# A minibinder against an Actinomycetes glyoxalase

The starting design was a 74-residue minibinder that lay with its first strand alongside a strand of the target, a glyoxalase from Actinomycetes. All structures and binding effects described here came from computation, with nothing measured in the laboratory.

Target sequence: MTNSQTNTTSGTAPQAQSSAHTKADGASGAAAPAPTVWPTFQAHDAHALIDFLVEKIGFVRTAVYADSDQVAHCQLDWPEGGGVMLGSHKPGGDWNRPPGTFGCYVVTSDVDGLYERVKAAGVTFVRDLADEDYGNRDFTISDPEGNLWCFGHYRGEPSP

Starting binder sequence: MRRLVVERRARNAEEAERILALLREMFRDEDLRVAIVPLDGGEIDIFAGEDLEDVEYRDRAEFLRRYERRFGRR

The two are predicted to dock like this:
Amino acid sequence: MTNSQTNTTSGTAPQAQSSAHTKADGASGAAAPAPTVWPTFQAHDAHALIDFLVEKIGFVRTAVYADSDQVAHCQLDWPEGGGVMLGSHKPGGDWNRPPGTFGCYVVTSDVDGLYERVKAAGVTFVRDLADEDYGNRDFTISDPEGNLWCFGHYRGEPSP
Amino acid sequence: MRRLVVERRARNAEEAERILALLREMFRDEDLRVAIVPLDGGEIDIFAGEDLEDVEYRDRAEFLRRYERRFGRR
């Protein structure tokens, strides 16, 4: 336990993890494949929801196609990978899913930092920051439309 | 009054050029103007809308100062 911890560390903890994260081992510059599954939902006030997710939560506004107050399509990327798509609710359309019923789990490597930022932004919490028995540290918020967003460090199980 | 607004974020100039070409073709029958807004870190925001000037802005703050009512909420 003593100095054996040093073997994890100096080069690894502060900087070496950068080789796993940002070190352009990849001439490609991308370690993970591009997302092929895009959670998709609708909002009563899509412009306001987009602003909330970008400004208070930290999504990246990658694409917005709108006509006045109606958002035909929006793509929001998560800085650590993945993203979601949304638009204005269209009653009677083929995508007639009720706004406010969406739930999403989002992975972050800095759960505490995100928690403090979101808390400072005055966001409504459904579940405060806690360690779960199954090994996740997470919290859950509600957005202005009533959708639930859980943020945690559990990255799922390795894919086959 | 209908007001078409498109926002796209490009990772770099090459991607921005491809996006601009796409938007000009997609909306060739519309009277849309395009504004290009460079961001810190090399990303570029592209805005397309009826009330824009076809001009490159110094940064996002300059763009928003001039067009906030048109690209802000309602």

Backbone hydrogen bonds joined the binder's Val5, Glu7 and Arg9 to the target's Ala66, Val64 and Thr62, respectively. Among the binder's side chains, Val6 and Arg8 rested on target Tyr65, Glu7 lay against target Arg61, and Arg9 covered target Val60 and Thr62. In the binder's opening loop, Arg2 formed a salt bridge with target Asp67, and Arg3 made backbone hydrogen bonds to target Asp67 and Ser68.

## Round 1: Leu4Val + Val6Met + Arg9Thr

Leu4Val + Val6Met + Arg9Thr was predicted to weaken binding greatly. These first-strand binder residues had rested on the target's Asp67, Tyr65 and Val60/Thr62, respectively. Valine and threonine shortened the reach at positions 4 and 9, while methionine replaced a compact, branched side chain with a flexible one. The variant had no reliable placement on the target, so its contacts could not be read.

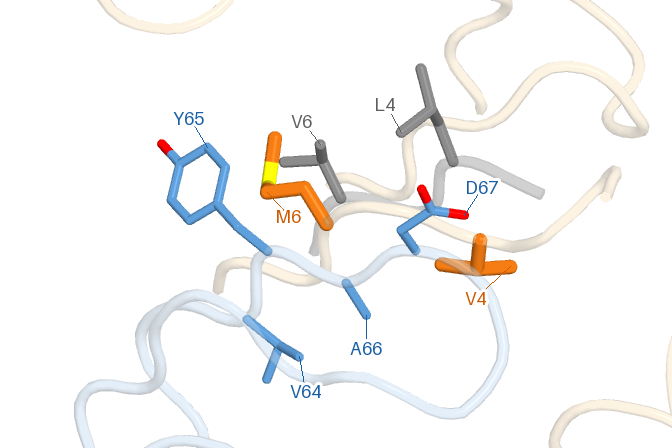
Val6Met and Leu4Val on the earlier pose near target Val64, Tyr65, Ala66 and Asp67, with old side chains gray, new ones orange and target residues blue. Here and below, any dashes link polar atoms that lie close in one sampled model; the text follows the consensus of the predictions, so the two can differ.

## Round 2: Glu7Val

Glu7Val was likely a major setback. The binder's Glu7 had paired its backbone with target Val64 and laid its side chain against target Arg61. Valine suits strands and can make the same backbone bonds, yet no dependable complex emerged. This suggested that the side chain itself mattered, perhaps as a long, acidic neighbour for the arginine.

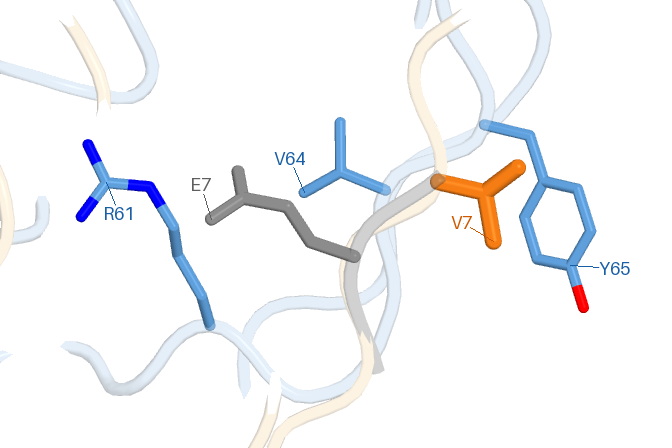
Glu7Val beside target Arg61, Val64 and Tyr65.

## Round 3: Leu4Ala + Arg8Ile + Arg73Ala

Set against the best design so far, still the starting one, Leu4Ala + Arg8Ile + Arg73Ala was far inferior in predicted binding. The binder's Arg8 had packed against target Ala63 and Tyr65 and hydrogen-bonded to the tyrosine, a bond that isoleucine's side chain cannot make. The alanines trimmed Leu4, which had touched target Asp67, and loop residue Arg73, which had only grazed target His47 and Asp51. With no trustworthy pose, the blame could not be divided.

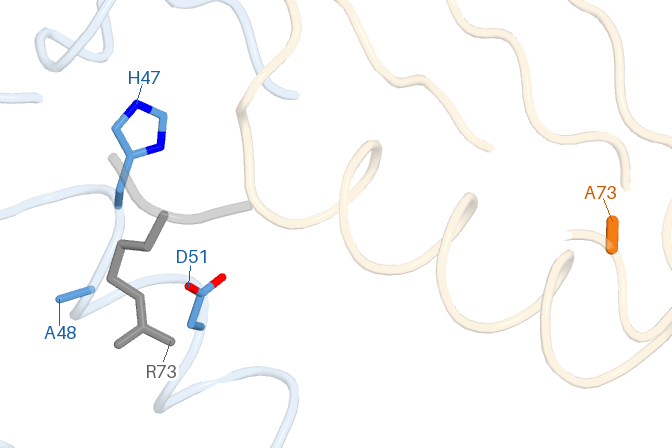
Arg73Ala on the earlier pose near target His47, Ala48 and Asp51.

## Round 4: Glu7Arg + Arg9Val + Arg73Glu

Carrying Glu7Arg + Arg9Val + Arg73Glu, the binder was severely impaired in modelled binding. Its position under the new sequence was uncertain, but two substitutions plausibly introduced repulsion: a positive charge at binder position 7 beside target Arg61, and a negative one at position 73 near target Asp51. Valine also lacked the length with which Arg9 had covered target Val60 and Thr62.

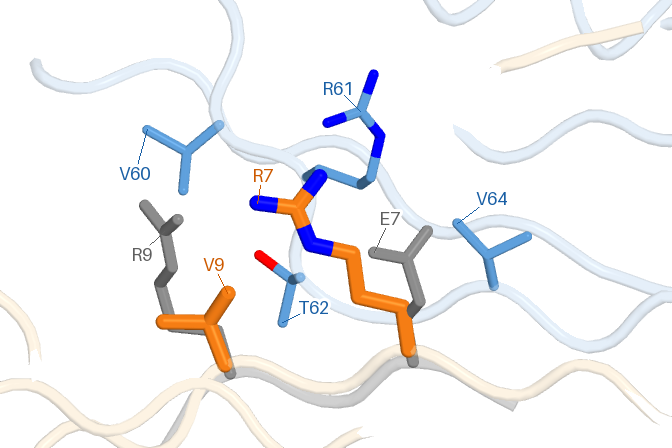
Glu7Arg and Arg9Val on the earlier pose beside target Val60, Arg61, Thr62 and Val64.

## Round 5: Met1Lys + Arg9Gln + Arg60Lys

Met1Lys + Arg9Gln + Arg60Lys was expected to weaken binding. The binder's Met1 had only brushed target Ser68, and lysine preserved the like-charge pairing between binder Arg60, in the second helix, and target Arg61. Shortening and neutralizing Arg9 over target Val60 and Thr62 was therefore a reasonable suspect, although no convincing pose was available to check.

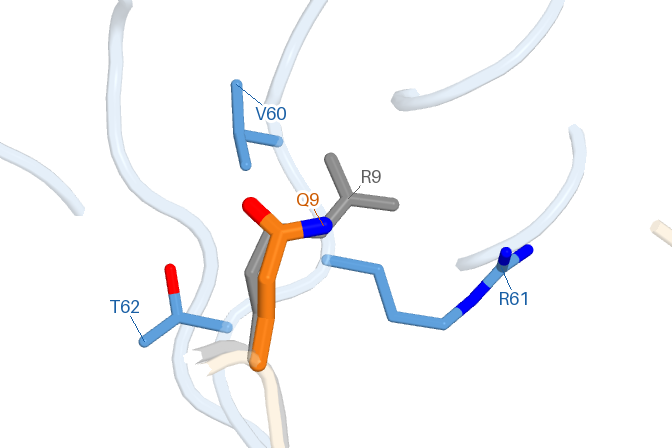
Arg9Gln on the earlier pose beside target Val60, Arg61 and Thr62.

## Round 6: Glu7Asp + Asp31Lys + Pro38Asp

Glu7Asp + Asp31Lys + Pro38Asp was probably a large step backward, and the variant found no secure placement. Aspartate kept the negative charge at binder position 7 but had less reach toward target Arg61, and it is a poorer strand former. The binder's Asp31, in a loop, and Pro38, in the second strand, had made no lasting target contact, though replacing them might have disturbed the fold.

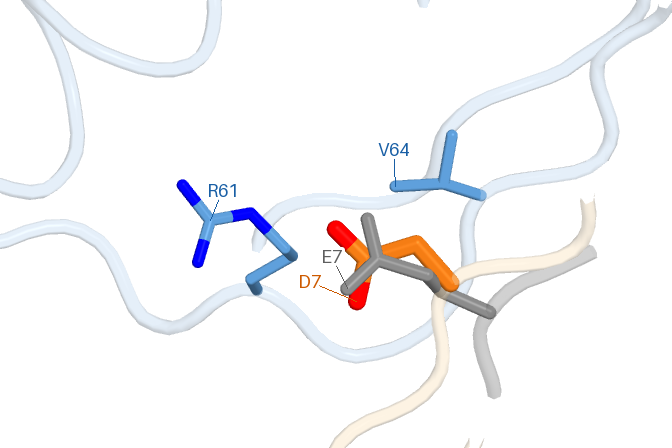
Glu7Asp beside target Arg61 and Val64.

## Round 7: Val6Ile

Compared with the starting design, Val6Ile was superior in computed binding and became the best design so far. Isoleucine kept valine's strand-friendly branching and its packing on target Tyr65, while adding one carbon. Leu23, in the binder's first helix, now also packed on that tyrosine, suggesting a snugger hydrophobic patch around the ring. In this design, binder Glu7 also formed a salt bridge with target Arg61.

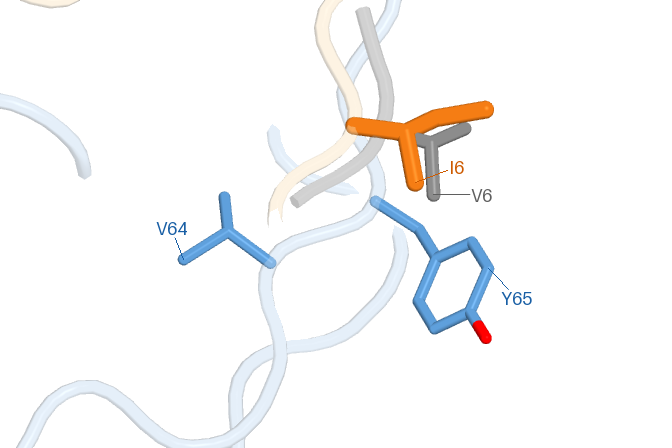
Val6Ile beside target Val64 and Tyr65.

## Round 8: Arg2Met + Arg8Lys + Arg60Met

With Arg2Met + Arg8Lys + Arg60Met added to the Val6Ile design, predicted binding was badly impaired and the pose became unreliable. Methionine could not reproduce binder Arg2's salt bridge with target Asp67. Lysine kept Arg8's charge but lacked the flat guanidinium group that suits a neighbour like target Tyr65. Any relief from removing binder Arg60's charge near target Arg61 was evidently insufficient.

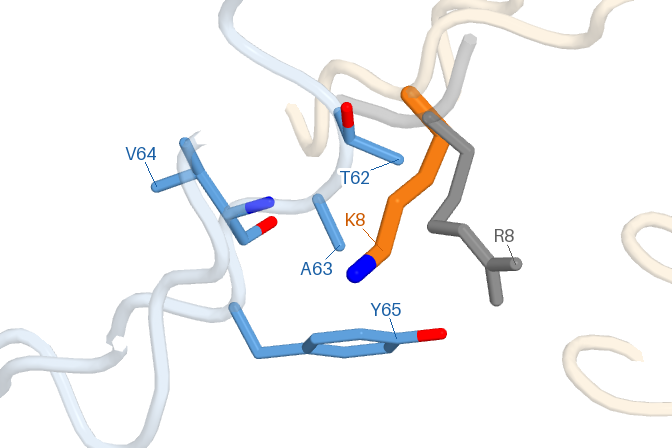
Arg8Lys on the earlier pose beside target Thr62, Ala63, Val64 and Tyr65.

## Round 9: Glu7Lys + Leu23Phe + Arg60Ser

The prediction for Glu7Lys + Leu23Phe + Arg60Ser was much weaker binding. Lysine reversed the charge behind binder Glu7's salt bridge with target Arg61, and phenylalanine may have crowded the spot where binder Leu23 met target Tyr65. Serine removed binder Arg60's like charge near target Arg61, but the combination gave no credible complex.

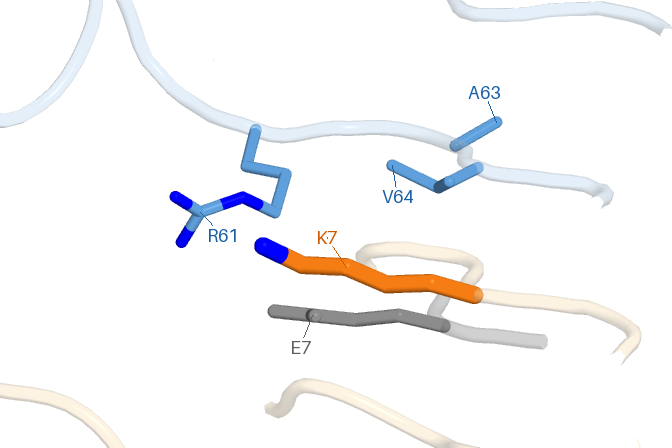
Glu7Lys on the earlier pose beside target Arg61, Ala63 and Val64.

## Round 10: Glu7Gly + Arg11Leu + Met26Lys

Glu7Gly + Arg11Leu + Met26Lys was likely a serious setback, again without a dependable pose. Glycine deleted the binder's acidic partner for target Arg61 and may have loosened the strand paired with target Val64. The other sites were more peripheral: binder loop residue Arg11 had no persistent target contact, and first-helix Met26 only skimmed target Tyr65.

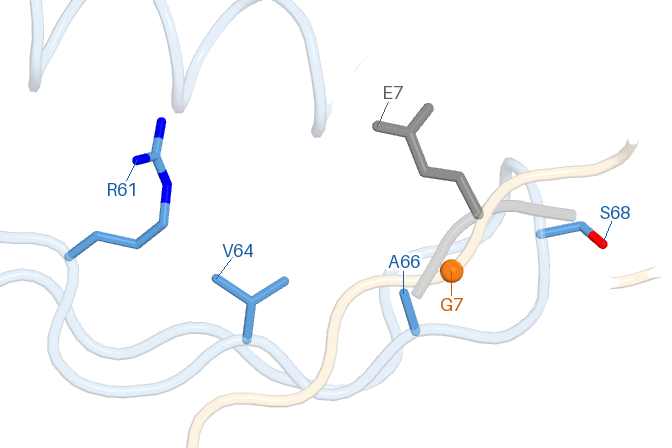
Glu7Gly with target Arg61, Val64, Ala66 and Ser68.

## Round 11: Glu7Val

Glu7Val, now set against the Val6Ile design, was far inferior in modelled binding. Valine could not supply the salt bridge to target Arg61, and the binder's placement was again unresolved. Having isoleucine next door did not make this substitution tolerable.

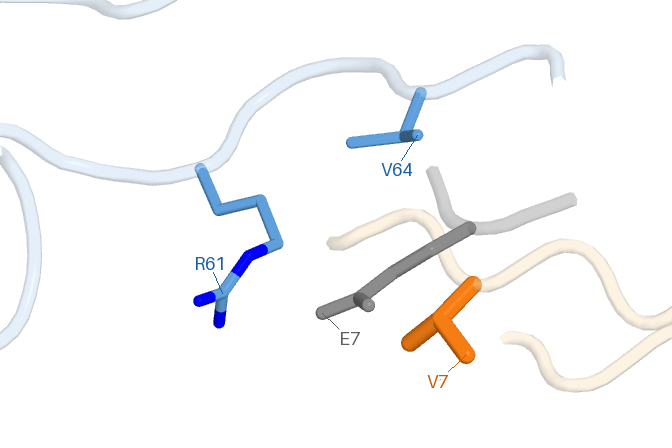
Glu7Val on the earlier pose beside target Arg61 and Val64.

## Round 12: Arg18Gln

Carrying Arg18Gln, the binder was essentially unchanged in predicted binding, and the substitution was not kept. Neither arginine nor glutamine at this first-helix position contacted the target steadily. The pose shifted, but this charge appeared to matter little.

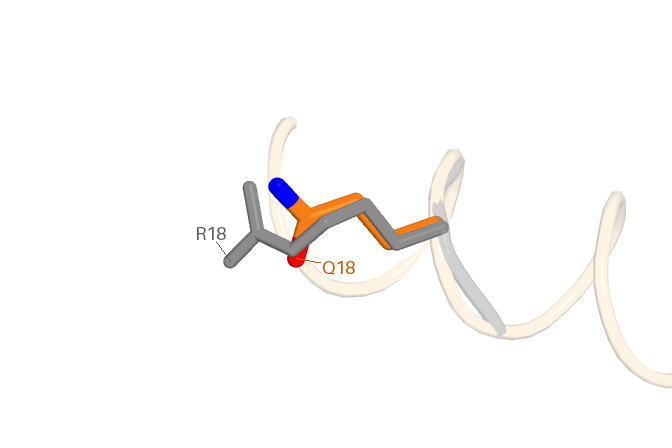
Arg18Gln, with the old binder laid onto the new pose and no target residue close enough to draw.

## Round 13: Val5Tyr + Leu22Gln + Asp45Gln

Val5Tyr + Leu22Gln + Asp45Gln was predicted to strengthen binding, and all three joined Val6Ile in the best design so far. Binder Tyr5 kept the backbone bond to target Ala66 and added packing against it, plausibly because a large ring could reach that small side chain. Binder Gln22, in the first helix, stayed clear of the target, while third-strand Gln45 newly grazed target Arg61. The pose shifted, and binder Glu7 stopped packing on that arginine. The tyrosine offered the simplest explanation, but it was not tested alone.

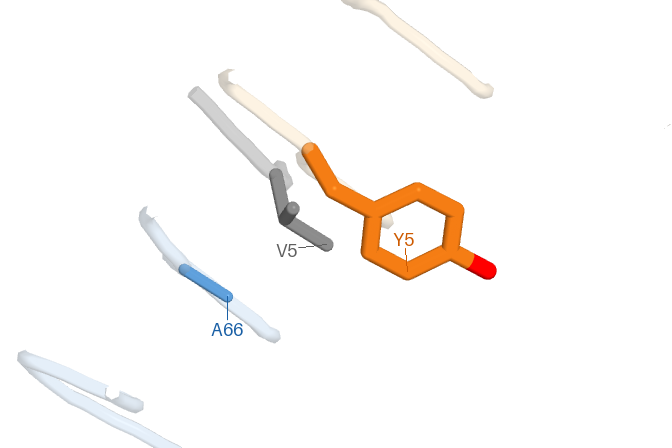
Val5Tyr beside target Ala66, with the old binder laid onto the new pose.

## Round 14: Met26Arg + Glu30Leu + Val55Gly

Met26Arg + Glu30Leu + Val55Gly was likely an improvement, and all three were carried forward. Binder Arg26 only skimmed target Tyr65, as methionine had, and loop positions 30 and 55 had no steady target contact before or after. The pose moved, and the binder's Leu23 and Phe27 lost their packing on target Tyr65. These contacts did not explain the gain.

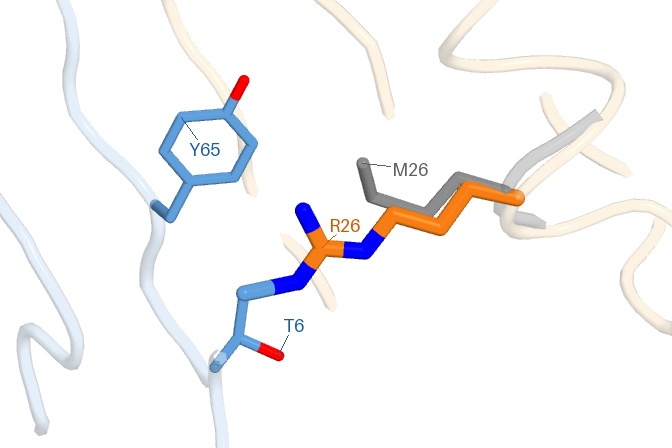
Met26Arg with target Thr6 and Tyr65, the old binder laid onto the new pose.

## Round 15: Arg3Lys + Leu4Phe + Arg70His

Against the best design so far, Arg3Lys + Leu4Phe + Arg70His was inferior in computed binding. Binder Lys3 only brushed the target, losing Arg3's backbone bonds to target Asp67 and Ser68. Phe4, like the leucine before it, made only glancing contact, and position 70 in the second helix made none consistently. Binder Phe27 regained target Tyr65, but binder Arg74 lost a salt bridge it had acquired with target Asp51. The lost polar contacts may have outweighed the recovered packing.

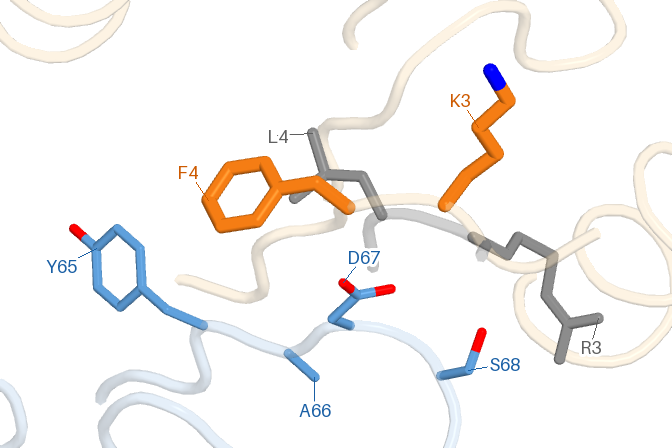
Arg3Lys and Leu4Phe beside target Tyr65, Ala66, Asp67 and Ser68.

## Round 16: Tyr5Val + Ile19Gln + Leu32Ile

With Tyr5Val + Ile19Gln + Leu32Ile, the binder was greatly impaired in predicted binding. Valine kept the backbone bond to target Ala66 but lost the packing, and binder Arg74's salt bridge with target Asp51 disappeared. This fitted a useful role for Tyr5. However, binder positions 19 (first helix) and 32 (a loop), neither in steady target contact, could have acted through the fold.

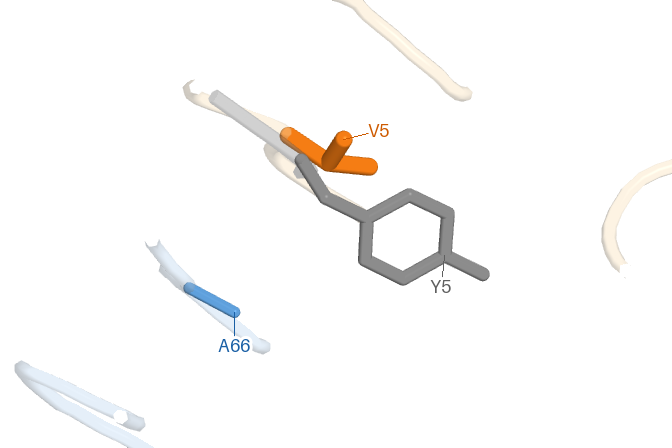
Tyr5Val beside target Ala66.

## The final design

The best design overall came from round 14 and carried Val5Tyr + Val6Ile + Leu22Gln + Met26Arg + Glu30Leu + Asp45Gln + Val55Gly. Its predicted binding was far better than the starting design's, and its interface was modelled with confidence.

Final binder sequence: MRRLYIERRARNAEEAERILAQLRERFRDLDLRVAIVPLDGGEIQIFAGEDLEDGEYRDRAEFLRRYERRFGRR

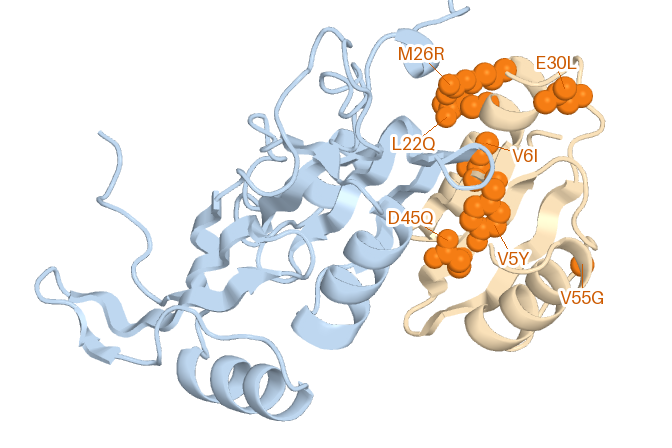
The final complex, with the target pale blue, the binder pale orange and side chains that differ from the start as orange spheres.

## What this target wants

The predictions favored a binder strand paired through positions 5, 7 and 9 with the target's Ala66, Val64 and Thr62. Isoleucine at binder position 6, against target Tyr65, was the only gain traced to a single substitution. Tyrosine at position 5, over target Ala66, had less direct support.

Glutamate was favored at binder position 7, where every replacement came with a large predicted loss, although only valine was tested alone. In the final pose it packed on target Val64 and no longer bridged to target Arg61, so that salt bridge may not be the whole reason.

The favored design also held arginines at binder positions 8 and 9, over target Ala63/Tyr65 and Val60/Thr62, and at positions 2 and 3, beside target Asp67 and Ser68. Binder Arg74 packed on target His47 and formed a salt bridge with target Asp51.

The predictions argued against replacing Glu7 or the arginines at binder positions 2, 3, 8 and 9, even with similarly charged residues, though those arginines were only ever changed in combinations. Binder Arg60's like charge near target Arg61 was tolerated, and variants that removed it while disturbing other contacts showed no predicted benefit.